Client: The site on this Sphingomonas amino acid transporter is mostly loop, with exposed backbone and a mix of greasy, polar and charged side chains. How does a helical minibinder grip such a surface without burying polar groups unpaired?

Target: MADLPVAHRDALAMVAGVLRAAAEPWWIIAGTAVALHARVPVAVDDIDVLIGMEDIRLLDAIPGIRVRARDNHLRFRSRFYAASTAGGVAIEYMGGFELCHAGHWEPVAPRSRVLLDIGGGLSIPVPDRAELAAMLARFGRAKDLARIALLSG

Starting binder: SNLSPKQIEDEAKEVIVFLKDQIKRGQTTKETYKLLAKEYESAAQLKIVLEAALALLKEELANSGGKSGEEREMIKRQIKLAKELIKEAEAQ

Computed backbone of the complex, before any changes:
């Protein structure tokens, strides 16, 4: 079982609650997904959530949430983007998420989905290890590449 | 952590595209720097990437004889912005 800080686990439970009625698949990705797969202590990071376009409306249940496009960024854009904080943990929700690679924008849409148990009867969907590693390699930031090594151990 | 030569080149190519976008948006040097600084571990790391981007842009300009005047002007603006960003990183 992953050894997550309580605040991080509580934030994941909140995300799962917000997305309980989701009509489309959703995923936790990036650093948190790595921590869940690796099952080793990893520095607490933001929670990054990929959601389906039809489920953006579910975010309205989050007090004070503001959904907007986010496209002024070195390598990522989202047609719908929102950020919130739960217990000091930053959560980013992304609909229509794309990566800039060599001047071209490509969808980031996992094809795999693995449910990882985080305790308390709660399971969190993430891409499988191979797809998560490939995704991080495509992101290409130093921290992304370092995270790939944690998936191999 | 240190970037490999390949990582530096790949980052530089992404930054070049980003600088063009920032110019089209009318972003100032300080606004552009703020966005880039979030993506790198330090000002020193960002400077290394920016210097690589500047070198690639200068090569692109030197090889731009077949490009339109507007394309050549954009490359010149990207070069100017890269130089300003390097100065900003040095000031940190």
């Amino acid at each position: 079982m992953a050894d997550l800080p309580v605040a991080h686990r509580d934030a994941l439970a909140m995300v799962a609650g917000v997305l309980r009625a989701a009509a489309e698949p959703w995923w936790i990705i990036a650093g948190t997904a790595v921590a869940l797969h690796a099952r080793v202590p990893v520095a607490v990071d933001d929670i990054d959530v990929l959601i389906g376009m039809e489920d953006i409306r579910l975010l309205d249940a989050i007090p004070g949430i503001r959904v907007r496009a986010r496209d002024n960024h070195l390598r990522f854009r989202s047609r719908f983007y929102a950020a919130s904080t739960a217990g000091g943990v930053a959560i980013e929700y992304m609909g229509g998420f794309e990566l800039c690679h060599a001047g071209h924008w490509e969808p980031v849409a996992p094809r795999s989905r693995v449910l990882l148990d985080i305790g308390g009867g709660l399971s969190i969907p993430v891409p499988d290890r191979a797809e998560l590693a490939a995704m991080l390699a495509r992101f290409g930031r130093a921290k992304d590449l370092a995270r790939i090594a944690l998936l191999s151990g | 952590s240190n970037l490999s030569p390949k990582q530096i080149e790949d980052e530089a190519k992404e930054v070049i595209v980003f600088l063009k976008d920032q110019i089209k948006r009318g972003q100032t040097t300080k606004e552009t720097y703020k966005l880039l600084a979030k993506e790198y571990e330090s000002a020193a790391q960002l400077k290394i990437v920016l210097e690589a981007a500047l070198a690639l842009l200068k090569e692109e300009l030197a090889n731009s004889g077949g490009k339109s005047g507007e394309e050549r002007e954009m490359i010149k603006r990207q070069i100017k912005l890269a130089k300003e960003l390097i100065k900003e990183a040095e000031a940190q």

Consultant: It has to combine packing with well-placed hydrogen bonds. Here, the binder's first two helices face target residues N72 to R75 and C100 to G103. The structures and effects we discuss are all computed predictions, judged at the interface rather than measured.

Client: Should I expect R25->H, L36->V, E39->D and Y40->Q together to boost binding?

Consultant: No, expect a steep decline. In the starting binder, R25 hydrogen-bonds to the target's D71 backbone, L36 and Y40 pack against target L74, and E39 bonds to target H73 and R75. The mutant has no reliable pose. Shorter side chains may fall short of their partners, but no single swap can be blamed.

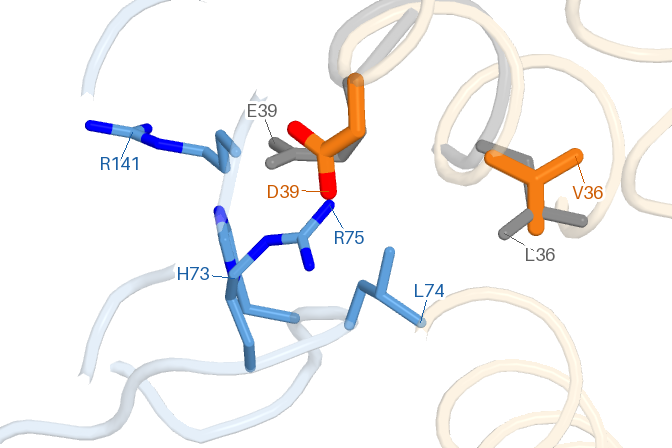
E39->D and L36->V near target H73, L74 and R75, overlaid on the earlier pose, with old side chains gray, new ones orange and target residues blue. In every panel, a dashed line is a polar contact in that particular model; the text counts only contacts that most of the models share.

Client: Should E14->Y, D21->N, R25->N and E39->R be considered a gain-of-binding combination?

Consultant: No, it is predicted to lose heavily, with no dependable pose. Binder E14, on helix 1, originally touches target H101 and hydrogen-bonds to the A102 backbone, while D21 only grazes N72. E39->R turns the salt-bridge partner of target R75 into a like charge, a plausible liability among these swaps.

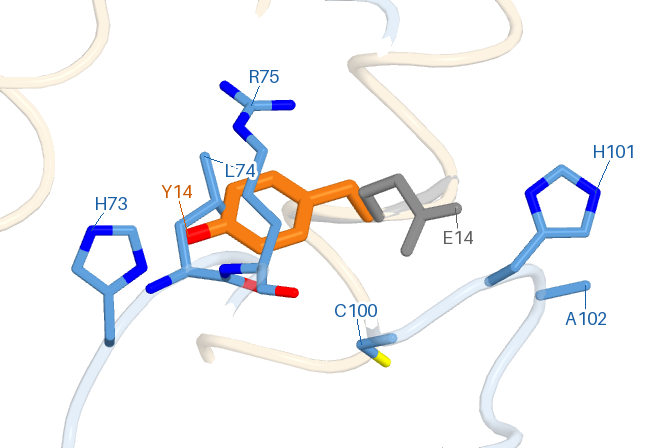
E14->Y overlaid on the earlier pose, near target R75, C100, H101 and A102.

Client: Estimate whether F18->Y alone improves, impairs or maintains binding.

Consultant: It likely impairs it severely. Binder F18, on helix 1, rests against target H73 and L74, and adding a hydroxyl leaves the placement uncertain. I infer a snug spot with no room or partner for that polar group.

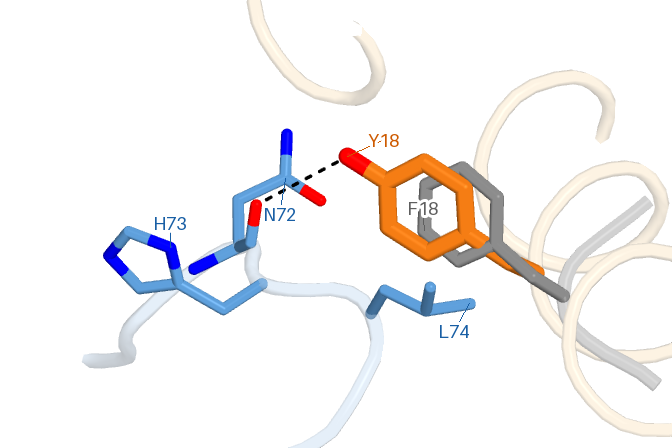
F18->Y beside target N72, H73 and L74.

Client: Would you expect E14->L with F18->T to help this binder engage the target?

Consultant: No, it should hinder engagement badly. No convincing complex emerges. Leucine cannot make a side-chain hydrogen bond to target A102, and threonine offers H73 and L74 much less surface than a ring. Either could matter.

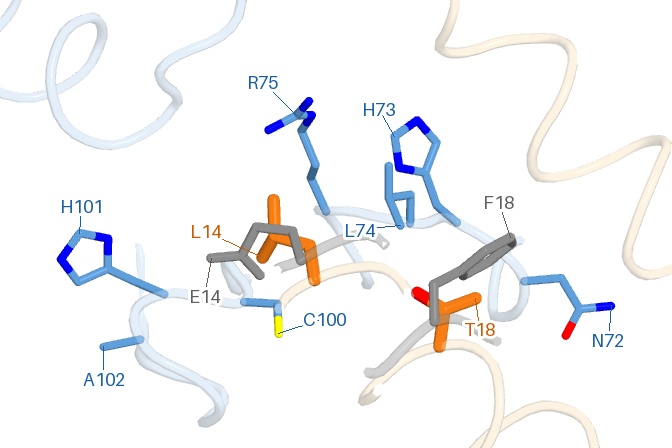
E14->L and F18->T near target H73, L74, H101 and A102.

Client: Should I expect a boost from E11->D, F18->Y, E39->R and Y40->E?

Consultant: No, expect a sharp drop, again without a trustworthy pose. Both acids that pair with target R75 change, one shortened and one reversed in charge, and the ring of Y40 leaves L74. F18->Y is damaging alone, so this says little about the others.

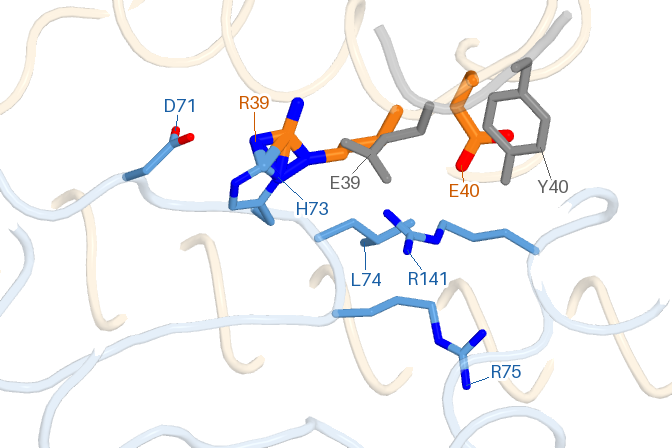
E39->R and Y40->E near target H73, L74 and R75.

Client: Is F18->L with E39->D a gain-of-binding mutant?

Consultant: No, a large loss is predicted, and its position on the target is unresolved. Leucine stays greasy and aspartate stays acidic, so shape or reach probably matters for at least one of these contacts with the target's H73 to R75 stretch.

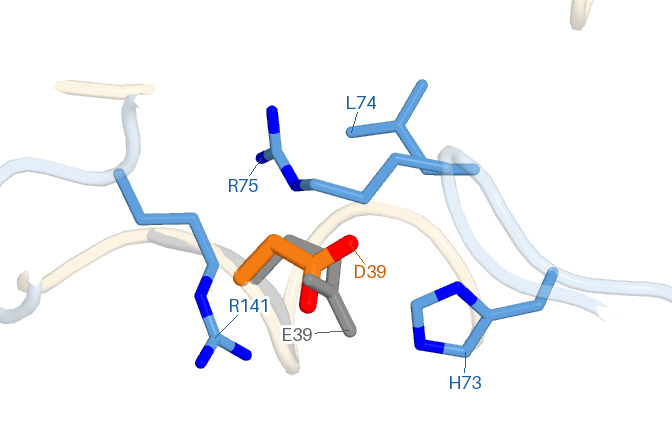
E39->D overlaid on the earlier pose, near target H73, L74 and R75.

Client: Does L35->S improve, impair or maintain binding?

Consultant: It likely impairs it greatly. Binder L35, on helix 2, only brushes target N72, so its contacts don't explain why the mutant finds no settled pose. Perhaps leucine supports the binder's own helix packing.

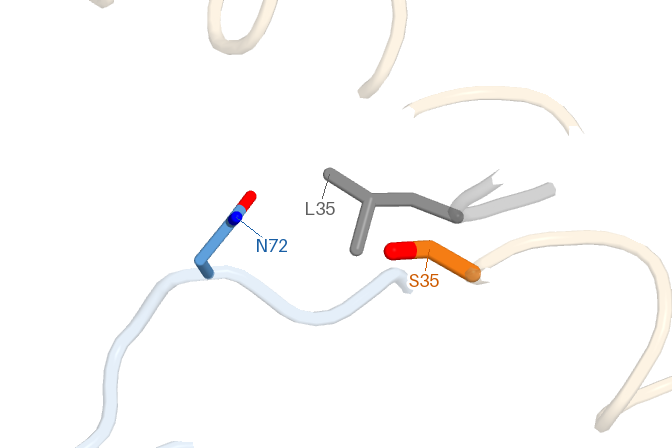
L35->S beside target N72.

Client: Would E11->Q with R25->Q help engagement?

Consultant: Yes, it should help, and this becomes the current lead. The contacts don't explain the gain: binder position 11 gives up its salt bridge to target R75, and position 25 loses its bond to the D71 backbone and only skims N72. Both swaps on helix 1 carry forward.

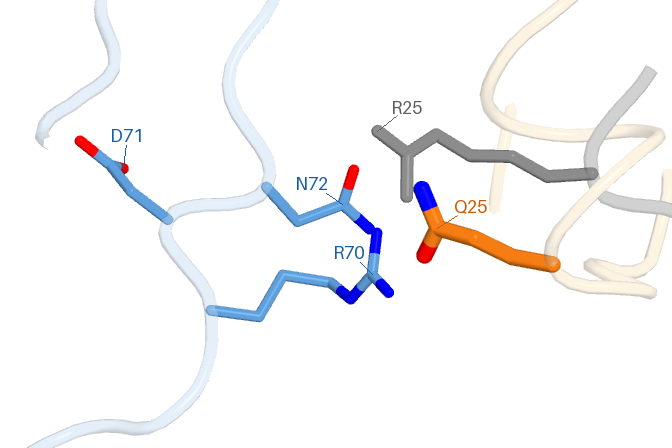
R25->Q near target R70, D71 and N72.

Client: Should I expect E14->N to boost binding on that background?

Consultant: Yes, a large boost is likely. In the lead, binder E14 pairs with target R75, packs along C100 to A102 and bonds to the A102 backbone. Asparagine gives up the salt bridge but hydrogen-bonds to the backbone of C100, A102 and G103. Its short amide both donates and accepts, which seems to suit this loop's exposed peptide groups. This mutant is now the current lead.

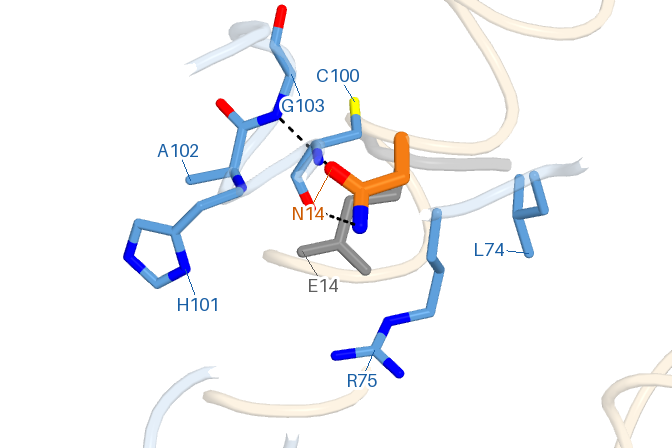
E14->N among target R75, C100, A102 and G103.

Client: Should Q25->L with L35->F count as a gain of binding?

Consultant: No, it is predicted to lose a great deal. In the current lead, binder Q25 hydrogen-bonds to target N72 and L35 packs against it. L25 makes no lasting contact, while F35 lies against H73 and L74 instead. The binder's Q22 bond to N72 and E39 bond to H73 also vanish, suggesting that the new packing comes at the expense of polar contacts.

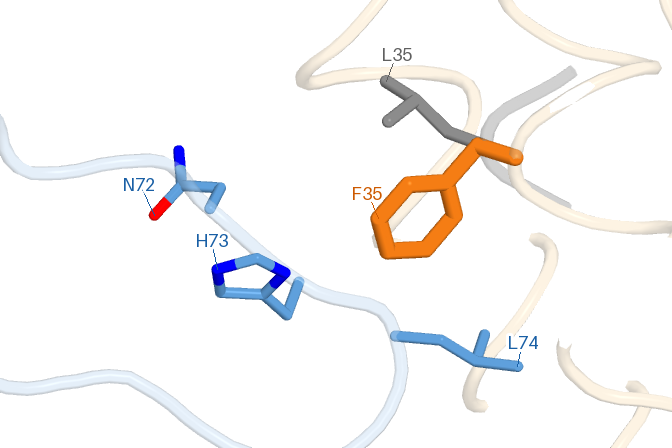
L35->F near target N72, H73 and L74.

Client: What is your estimate for L36->F: improved, impaired or maintained?

Consultant: Likely much impaired. The ring on helix 2 still meets target L74, as leucine does, but binder Y40 loses its packing on L74 and E39 its packing on H73. The extra bulk may push those neighbours away.

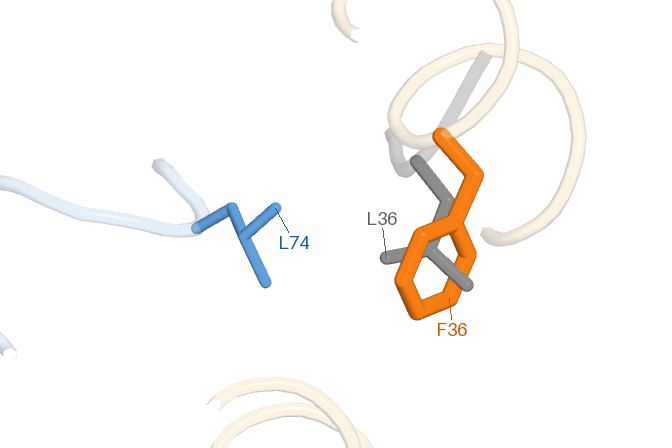
L36->F beside target L74.

Client: Would you expect E39->A to help the binder engage?

Consultant: No, it should hinder it considerably. Binder E39 hydrogen-bonds to target H73 and lies against H73 and L74, whereas alanine scarcely reaches L74. A new contact between binder V17 and target W105 doesn't compensate. Glutamate appears to supply both reach and a polar tip.

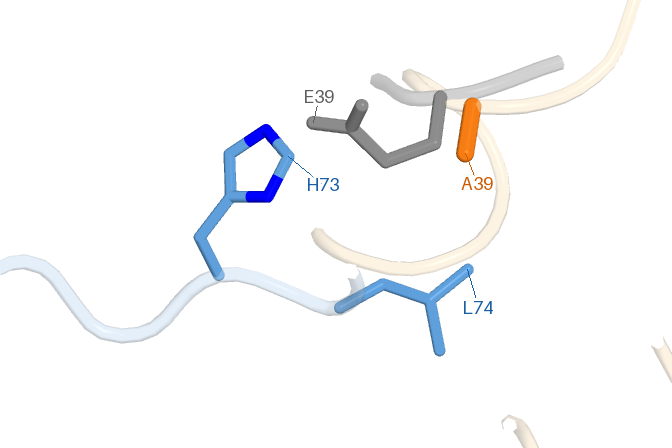
E39->A beside target H73 and L74.

Client: Should I expect Q25->E with Y40->E to boost binding?

Consultant: No, expect a major decline. Binder E25 keeps the hydrogen bond to target N72. E40, in the loop after helix 2, trades packing on L74 for a salt bridge with R75, and E39 gains a backbone hydrogen bond to R75. Covering L74 may be worth more than an exposed ion pair, though the added charge at 25 could also cost.

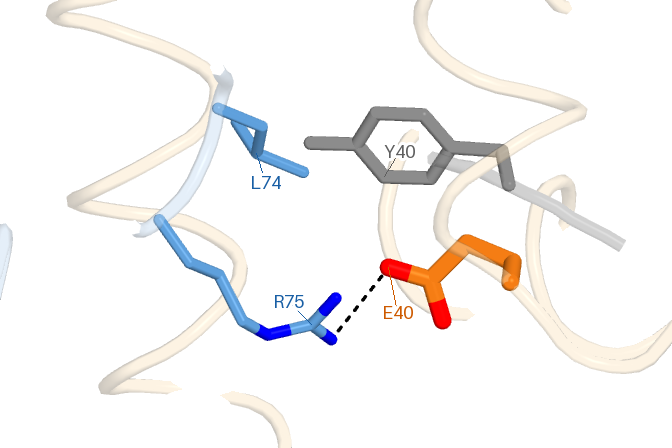
Y40->E near target L74 and R75.

Client: Do K13->H, V15->Y, D21->E and L36->W make a gain-of-binding mutant?

Consultant: No, the predicted loss is large. Binder H13 keeps the contact with target A102, Y15 packs more fully on L74, E21 gains a hydrogen bond to W105, and W36 stays on L74. However, binder F18 shifts from H73 toward R75 and C100, and Q22 and Q25 both let go of N72. Crowding around L74 would fit the L36->F result, but isn't isolated here.

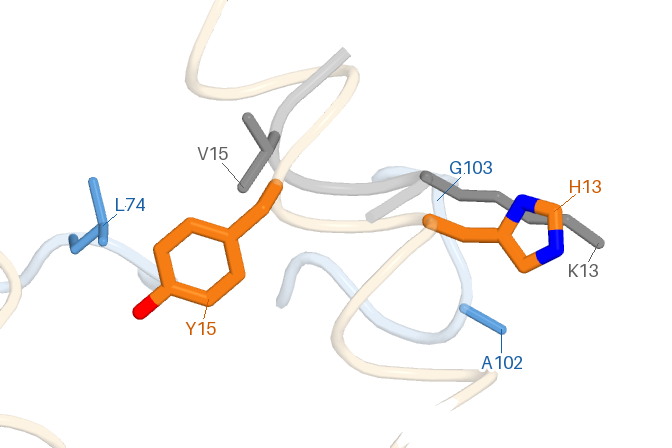
K13->H and V15->Y near target L74, A102 and G103.

Client: Estimate the effect of D10->S, Q11->E, V17->R and E84->K together.

Consultant: They likely improve binding, and all carry forward in the current lead. Binder S10 adds a hydrogen bond to the target's A102 backbone, and E11 restores the salt bridge with R75. Where V17 touches G103, R17 reaches the H73 and L74 backbone and packs against C100 and W105. K84, on helix 4, has no stable target contact. Binder F18 and D21 gain packing on N72, while Q25 and L35 lose their hold on it. Arginine bridging the two target segments is an appealing explanation, but the credit belongs to the set.

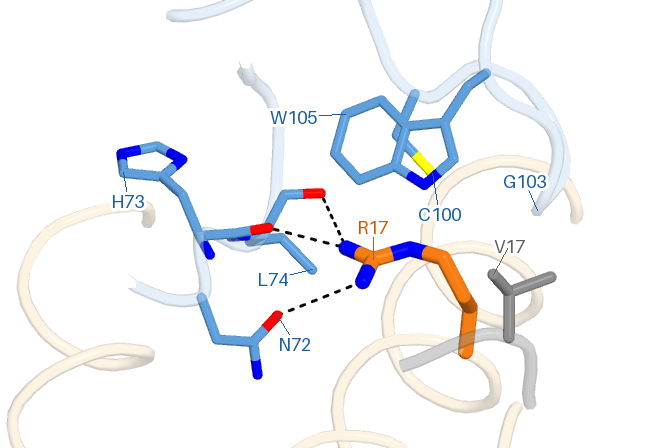
V17->R among target H73, L74, C100, G103 and W105.

Client: Would F18->S help engagement?

Consultant: No, it should hinder it severely, leaving no credible pose. In the current lead, binder F18 lies across target N72, H73 and L74, with a backbone hydrogen bond to N72. Serine cannot cover that surface. Since tyrosine also fares badly, the position seems to need both the ring's size and its nonpolar edge.

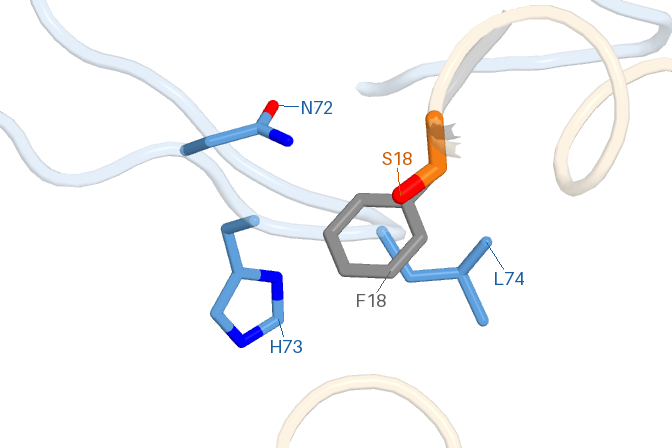
F18->S overlaid on the earlier pose, beside target N72, H73 and L74.

Client: Which design comes out best overall?

Consultant: The one carrying D10->S, E14->N, V17->R, R25->Q and E84->K, with position 11 back at glutamate. It is predicted to bind far better than the start, and its modelled interface is confident.

Final binder: SNLSPKQIESEAKNVIRFLKDQIKQGQTTKETYKLLAKEYESAAQLKIVLEAALALLKEELANSGGKSGEEREMIKRQIKLAKKLIKEAEAQ

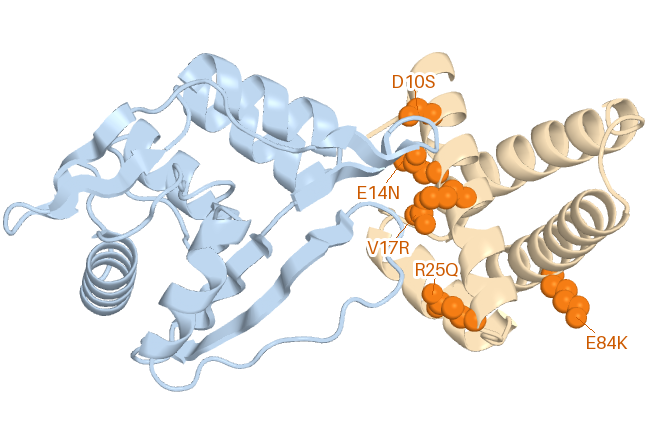
The whole final complex, with the target pale blue, the binder pale orange and side chains that differ from the start as orange spheres.

Client: So what does this target want from a binder?

Consultant: The predictions favor a close nonpolar fit around target L74, made by binder F18, L36 and Y40, with the long acidic side chain of E39 reaching target H73 and R75. They also favor hydrogen bonds to exposed target backbone, most clearly from a short amide, N14, at the C100 to G103 loop. S10, R17 and E11 extend the polar network, though they are supported only as a group, and binder Q22 holds target N72.

The predictions argue against replacing F18, enlarging L36, trimming E39 or putting serine at L35. They also caution against chasing salt bridges or extra bulk, since a new contact can cost the packing and hydrogen bonds already there.